An exposed, extended stretch of protein chain is an awkward thing to grip. Its backbone amides and carbonyls need hydrogen-bond partners, while its side chains offer a patchwork of polar and greasy surfaces. That was the problem posed by the threonine-rich N-terminal segment of a bacterial head decoration protein, the target of this 64-residue minibinder. All the structures and binding outcomes here were computed, and none was measured in an experiment.

Target sequence: MAVEATTTLNTTPFVLRGLPEALERSDATLLTDAGRTEDLVQYTVLGKVAATGKYVPLTSVTATDGSSMPAAIYLGSDIAAADISAGDVTGLHILEGDALCDEGKLVLENSLTLATTWASSDATTVYDTMTIRDLFKRIGIRFNDVDYIERA

Starting binder: SIDQENLNKANPIIEKAKGRRFKVTFTIVDGSVEVHEVKDIDELIRASRGLFPTSIEIQILKPQ

The two are predicted to dock like this:
């Protein structure tokens, strides 16, 4: 088959390796947010609303609905704020566990970091001393500080 | 999956050549490759699921 043109795109991957195999799915649901003003960008940390099983950006470590527990990382293409405000977004592609990830690409909303200490009143006191990094270990997600400055 | 930055670069290539066929080669960190034939951006995204490539080669194929 004859080739007319070739383009090569180089990248450093967000998921560096499975531990042993990254747990991902593409059938999750992002809960609508009528007040949303920012796009949901790739690699944003998500929590899960316990009552519905729907995902939201992790924006608080003190929520009582389950959404303060880091539950997934968004892997799909950026989602427009208007789509999120208009209704639930289905077909959400997420990482749910068992992976080593490049923390340099990770996105946390509301000025949260992997070092932010969890403080949800819905949690046992053992979780109140854990960071978001520590909590991800519960679902097998690990991070390394990989410096790919030429690729970023 | 494909980084958003690379998806933003791939989209205009595919849109400018819509109606054509594309041969996409993903290279993985261990050097292995996966080759897919795709016709649009949605097929490219779907082909990348479960892969964490270090290189994506997009070839525009000439009409038969």
């Amino acid at each position: 088959m004859a080739v007319e043109a070739t383009t090569t795109l180089n990248t450093t991957p967000f998921v560096l390796r499975g531990l042993p195999e990254a747990l991902e799915r593409s059938d999750a649901t992002l809960l609508t947010d009528a007040g949303r003003t920012e796009d949901l960008v790739q690699y944003t940390v998500l929590g899960k609303v316990a009552a519905t099983g729907k995902y939201v950006p992790l924006t608080s470590v003190t929520a009582t609905d389950g959404s303060s527990m880091p539950a997934a990382i968004y892997l799909g293409s950026d989602i427009a704020a208007a789509d999120i405000s208009a209704g639930d977004v289905t077909g959400l592609h997420i990482l749910e566990g068992d992976a080593l990830c490049d923390e340099g690409k990770l996105v946390l909303e509301n000025s949260l970091t992997l070092a932010t200490t969890w403080a949800s009143s819905d949690a046992t006191t053992v979780y109140d001393t854990m960071t978001i990094r520590d909590l991800f270990k519960r679902i097998g997600i690990r991070f390394n500080d990989v410096d790919y400055i030429e690729r970023a | 999956s494909i980084d958003q930055e690379n998806l933003n670069k791939a989209n205009p290539i595919i849109e400018k050549a819509k109606g054509r066929r594309f041969k996409v080669t993903f290279t993985i960190v261990d050097g292995s490759v996966e080759v897919h034939e795709v016709k649009d951006i949605d097929e490219l995204i779907r082909a990348s699921r479960g892969l964490f490539p270090t290189s994506i080669e997009i070839q525009i194929l000439k009409p038969q």

In the starting model, the binder's third strand and the loop after it ran alongside the target's segment, with backbone hydrogen bonds reaching from binder Thr54 to Lys62. The binder's first helix lay against target Thr7 and Leu9, and its N-terminal residues met a second patch around target Gln42, Tyr43 and Lys105. Each step mutated the best design so far and was compared with it.

The first step, G50K, sharply reduced predicted binding. Binder Gly50 sat in a loop and only grazed target Glu24. A lysine might seem a natural partner for that acid, but the variant had no reliable bound model. The loop may have needed glycine's flexibility or small size.

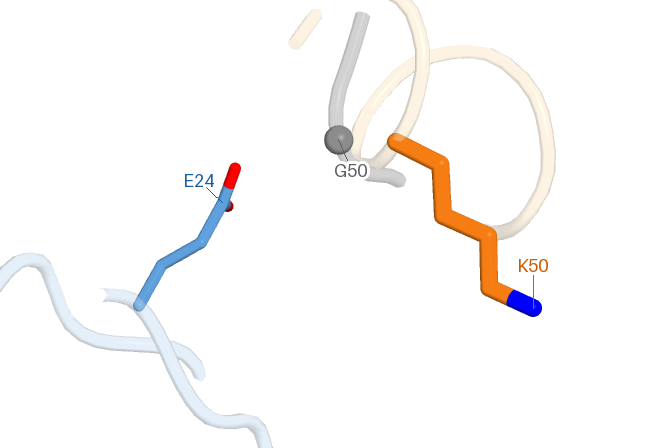
G50K overlaid on the earlier pose near target Glu24, with the old side chain gray, the new one orange and target residues blue. Each close-up shows one of several predicted models, with close polar atoms joined by dashes; the text follows the consensus of the predictions, so the two can differ.

With F52V, predicted binding was also greatly reduced. Binder Phe52, in the same loop, had rested against target Val15 and Ala22, and the valine variant could not be placed with confidence. Valine is hydrophobic too, but may have been too short to reach that surface.

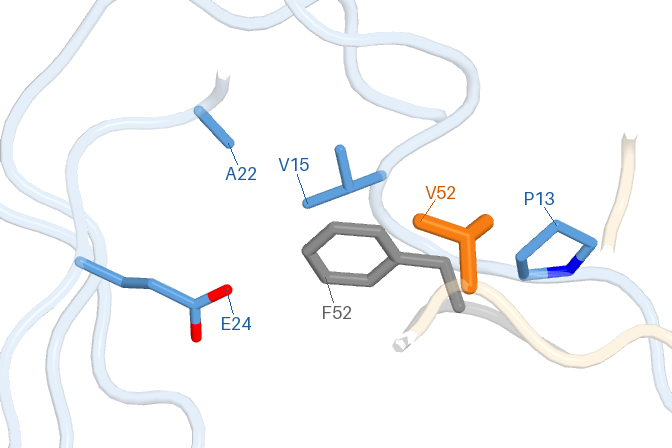
F52V overlaid on the earlier pose, with target Pro13, Val15, Ala22 and Glu24.

Pairing S1N with D3S reduced predicted binding by a wide margin. Binder Ser1 had hardly met the target, whereas Asp3 had hydrogen-bonded to target Thr11 and Tyr43 and formed a salt bridge with Lys105. No dependable pose emerged. The lost charge was a plausible cause, though the two mutations could not be separated.

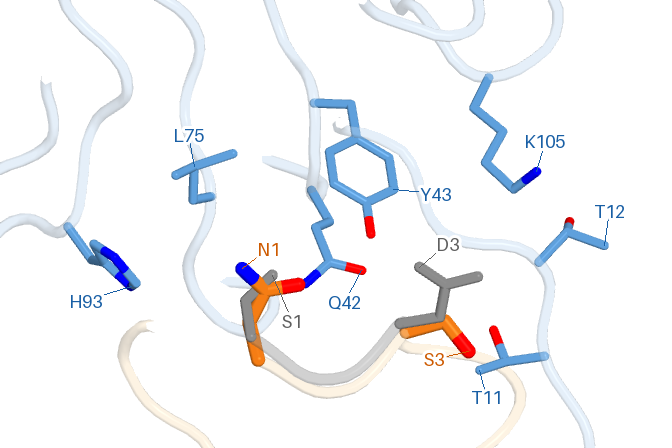
S1N and D3S near target Thr11, Tyr43, His93 and Lys105.

Next came I2Q, and predicted binding was much reduced. Binder Ile2 had hydrogen-bonded to target Gln42 through its backbone, which glutamine could in principle do as well. The variant's placement was nevertheless uncertain, a result that contact did not explain.

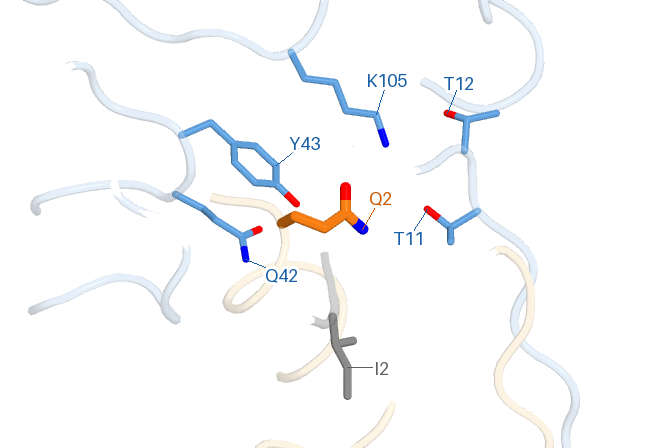
I2Q overlaid on the earlier pose, with target Thr11, Gln42 and Tyr43.

F52I left predicted binding strongly reduced. No trustworthy arrangement replaced the packing of the binder's phenylalanine on target Val15 and Ala22. Isoleucine is larger than valine but still lacks phenylalanine's reach, which again suggested that greasiness alone was insufficient.

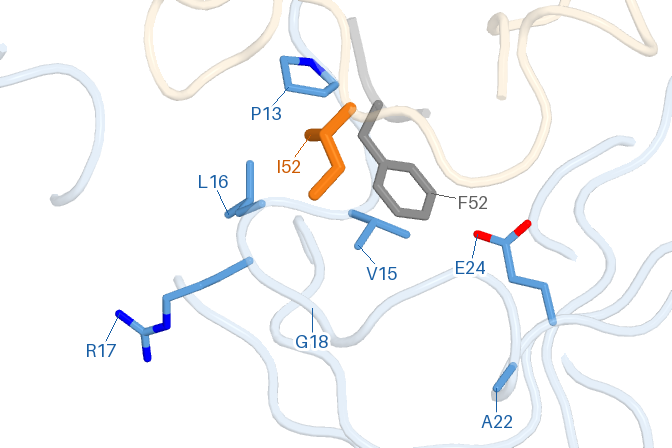
F52I with target Pro13, Val15, Arg17 and Ala22.

Predicted binding was heavily reduced when D3T and K62S were made together. The first removed the binder charge facing target Lys105. The second shortened a binder loop residue that had paired with the backbone of target Ala2 and lain against Ala2, Val3 and Glu4. With no convincing pose, either could have been responsible.

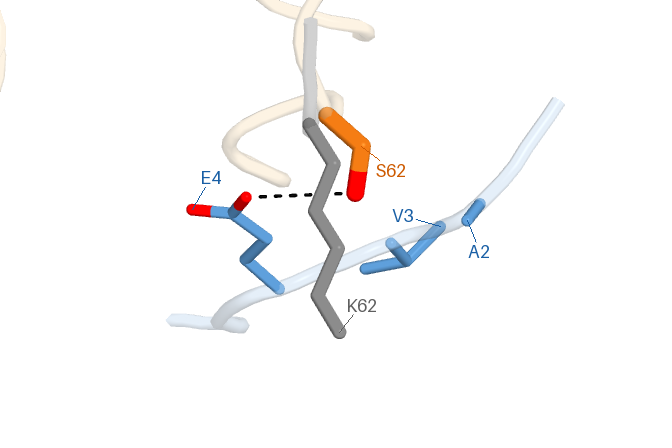
K62S beside target Ala2, Val3 and Glu4.

After I56A, predicted binding was reduced. This position in the binder's third strand kept its backbone hydrogen bond to target Leu9, so the contacts gave no explanation. Alanine favors strands less than isoleucine does, and may have supported the binder's fold less well.

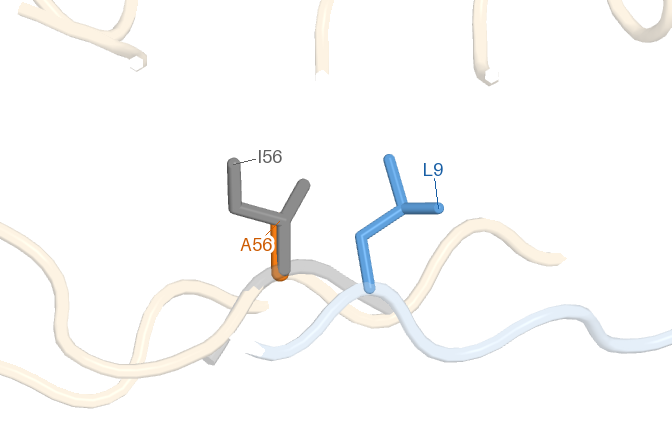
I56A opposite target Leu9.

The combination of Q4N and R21W reduced predicted binding. Gln4, in the binder's first helix, had packed against target Ser77 and Asp78 and hydrogen-bonded to the Asp78 backbone. The shorter asparagine kept the backbone bond to target Gln42, leaned on that residue and still bonded to Asp78, but lost the old packing. Binder Phe52 also picked up target Leu75. Position 21, in the binder's first strand, made no lasting contact either way, though an indirect effect remained possible.

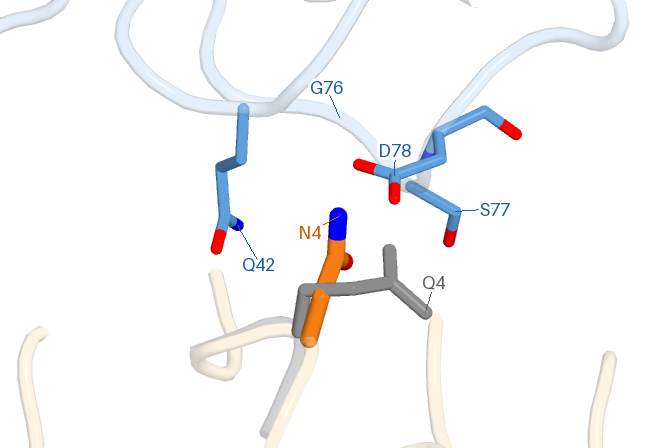
Q4N among target Gln42, Ser77 and Asp78.

F52L with I58E reduced predicted binding severely, leaving no credible complex. Leucine replaced the binder's ring against target Val15 and Ala22, while glutamate put a charge into the strand where Ile58 had paired with the backbone of target Thr7. Shorter reach, a disturbed strand or both could have been at work.

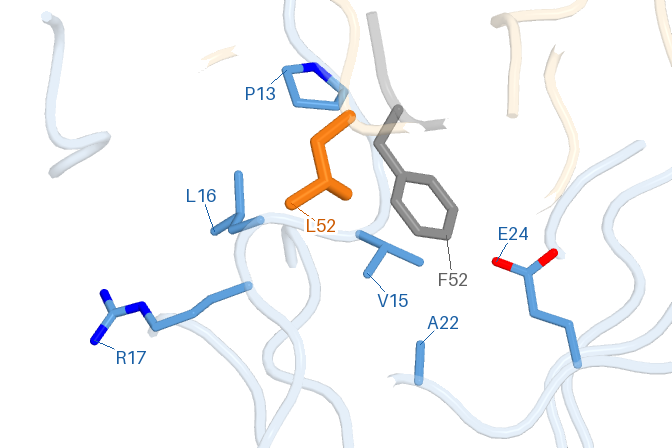
F52L near target Pro13, Val15 and Ala22.

K9I improved predicted binding, and the variant became the best design so far. This position in the binder's first helix packed against target Leu9 before and after. Isoleucine probably suited that hydrocarbon neighbor better than a flexible, charged lysine had. Nearby, binder Asn6 gained a hydrogen bond to target Thr11.

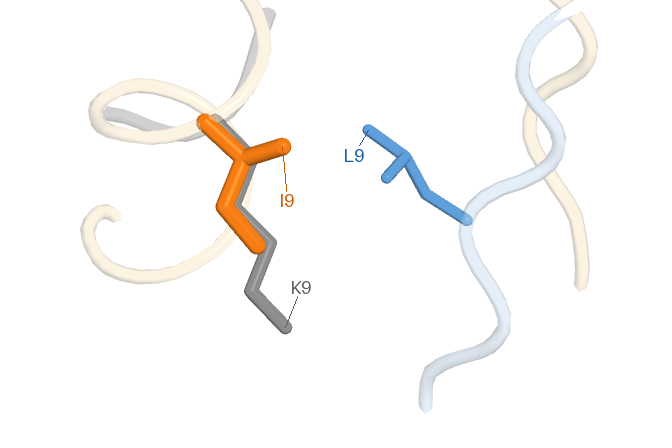
K9I against target Leu9.

Predicted binding was improved by F52R, which was carried forward alongside Ile9. In the preceding model, binder Phe52 packed only on target Val15, while arginine spanned Pro13, Val15 and Arg17. Its long hydrocarbon stem could plausibly cover this surface while leaving the charged tip near water, fitting the idea that reach mattered here. Elsewhere, binder Val29 met target Pro13, and binder Asp3 settled against target Lys105 but lost its hydrogen bond to Thr11.

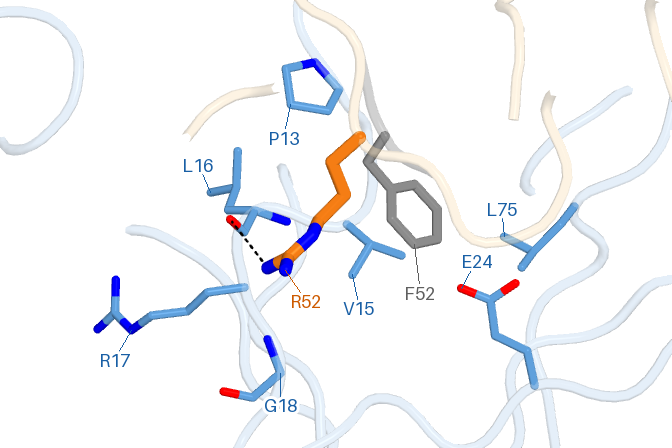
F52R with target Pro13, Val15, Arg17 and Glu24.

G50K was tried again in this new background, and predicted binding was drastically reduced. The glycine's faint contact with target Glu24 once more gave way to an unreliable pose, strengthening the suspicion that the binder's loop could not accommodate lysine there.

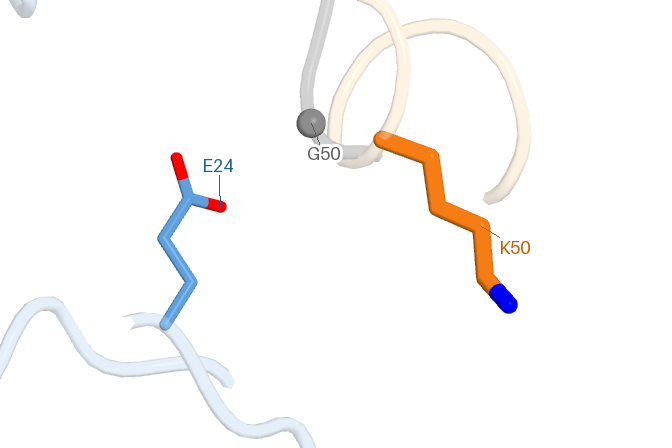
G50K overlaid on the pose of the preceding design, near target Glu24.

L7Y and K23H together brought a large reduction in predicted binding. Leu7, in the binder's first helix, had been resting on target Ser77, but tyrosine found no stable contact, and binder Asp3 lost its packing on target Lys105. The bulkier ring may have unsettled this patch. Position 23, in the binder's first strand, had no persistent target contact before or after, but could not be ruled out.

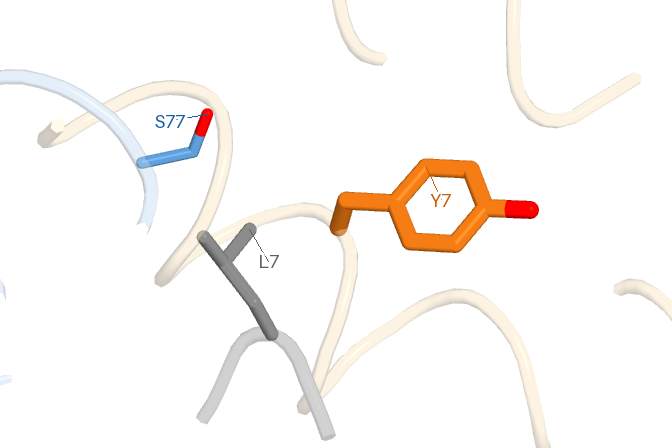
L7Y beside target Ser77.

With I60V, predicted binding was essentially unchanged, and Ile60 stayed. Both residues in the binder's third strand paired with the backbone of target Glu4 and Ala5 and packed on Ala5. Isoleucine's extra carbon apparently added little.

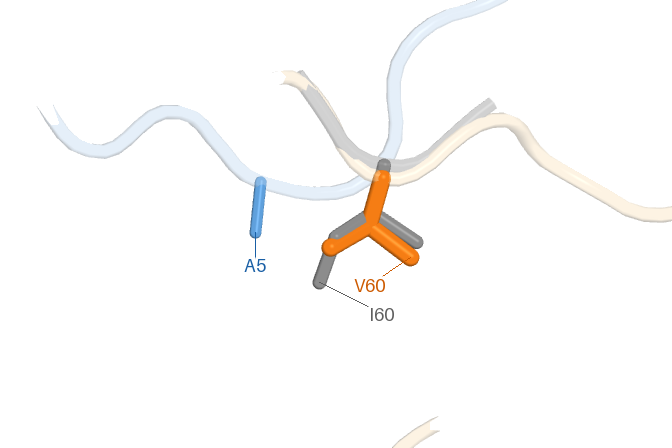
I60V next to target Ala5.

Making Q4L and K62R at once greatly reduced predicted binding and left the pose in doubt. Leucine lacked the amide with which binder Gln4 could hydrogen-bond to the backbone of target Asp78. Arginine kept the charge of binder Lys62, which had lain along target Ala2, Val3 and Glu4. Q4L was the more radical chemical change, but its effect was not isolated.

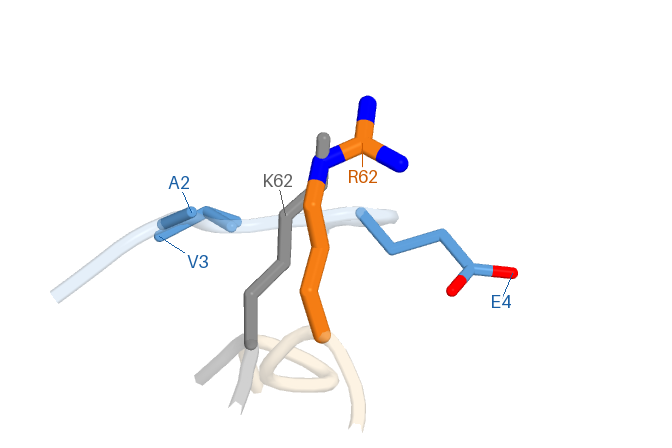
K62R near target Ala2, Val3 and Glu4.

For I2V with I56F, predicted binding was steeply reduced. Binder Val2 retained the backbone bond to target Gln42, and Phe56 retained the one to target Leu9 while also packing against it. Binder Asn6 even gained a hydrogen bond to the backbone of target Asn10, and binder Pro53 met target Thr11. These added contacts did not account for the result, which could have come from either mutation.

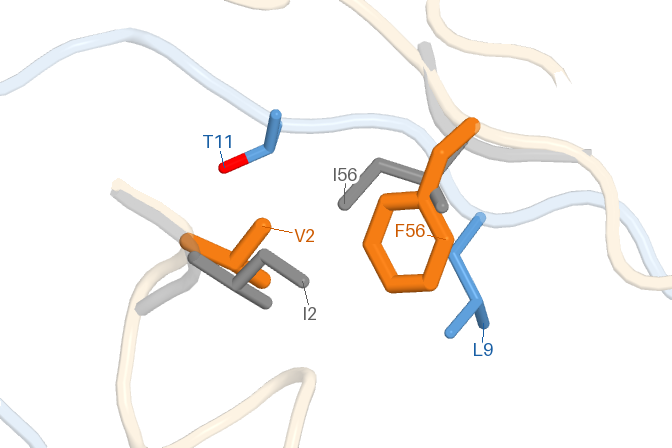
I56F and I2V with target Leu9 and Thr11.

D3N on its own reduced predicted binding dramatically. Binder Asp3 had held a salt bridge to target Lys105 and a hydrogen bond to Tyr43, whereas asparagine merely brushed Thr11 and Gln42. The binder's N-terminus rearranged, with Ser1 finding target Gly76 and His93 and Ile2 bonding to Ser77. Meanwhile, binder Gln4 lost its bonds to target Gln42 and Asp78, and binder Arg49 left His93. Since asparagine is nearly the same shape as aspartate, the negative charge was probably what anchored this region.

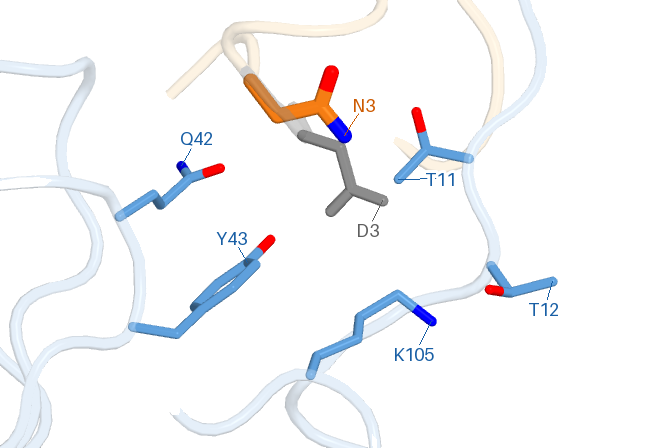
D3N among target Thr11, Gln42, Tyr43 and Lys105.

K62V left predicted binding about the same and was not kept. Valine preserved the binder's backbone bond to target Ala2 and its packing on Ala2, Val3 and Glu4. The positive charge thus seemed dispensable, hinting that the earlier pairs involving position 62 had suffered more from their other mutations.

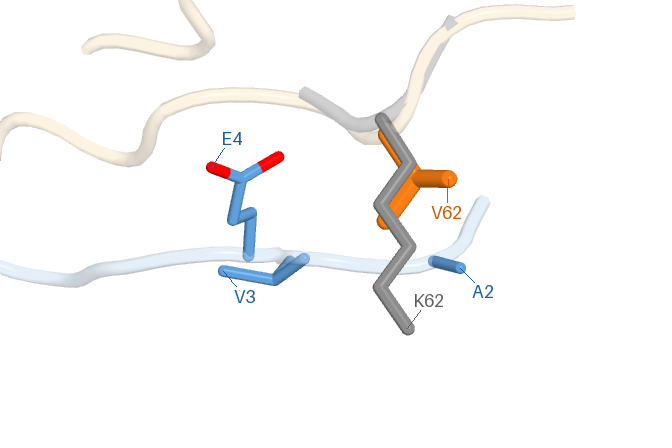
K62V alongside target Ala2, Val3 and Glu4.

P53I and E57K jointly improved predicted binding, and both were kept. Pro53, in the loop before the binder's third strand, had only skimmed target Thr11, Thr12 and Pro13, while isoleucine packed against Thr11. In the strand, lysine lay on target Thr6 just as glutamate had. Closer packing or the shift in charge might have helped, but neither mutation was tested alone.

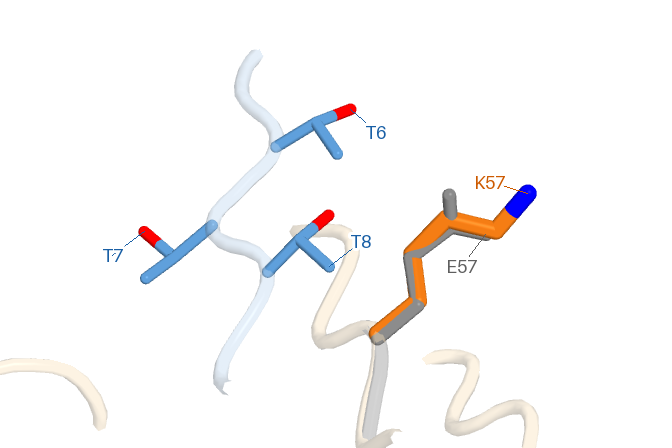
E57K opposite target Thr6, Thr7 and Thr8.

The best design overall carried K9I, F52R, P53I and E57K. Its predicted binding was greatly improved over the start, and its interface was modelled with confidence.

Final binder: SIDQENLNIANPIIEKAKGRRFKVTFTIVDGSVEVHEVKDIDELIRASRGLRITSIKIQILKPQ

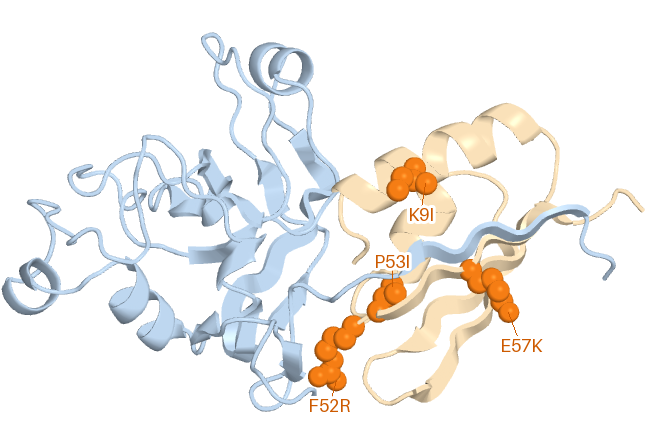
The final complex, with the target pale blue, the binder pale orange and side chains that differ from the start shown as orange spheres.

For this target, the predictions favored a binder that paired backbone to backbone with the N-terminal segment through positions 54, 56, 58, 60 and 62. Isoleucine suited binder position 56, while 60 and 62 tolerated valine. Around that strand, they favored a hydrophobic residue at binder position 9 against target Leu9 and a long side chain at 52, with arginine the best tried, across target Pro13, Val15 and Arg17. Binder Ile53 and Lys57 were favored as a pair. At the second patch, the clearest preference was for a negatively charged Asp3 facing target Lys105 and Tyr43, with Ile2 retained and, on less direct evidence, Gln4 and Leu7. The changes to avoid in the binder, according to these models, were neutralizing Asp3, putting glutamine at 2, replacing Gly50 with lysine, using shorter branched residues at 52 and trimming Ile56 to alanine.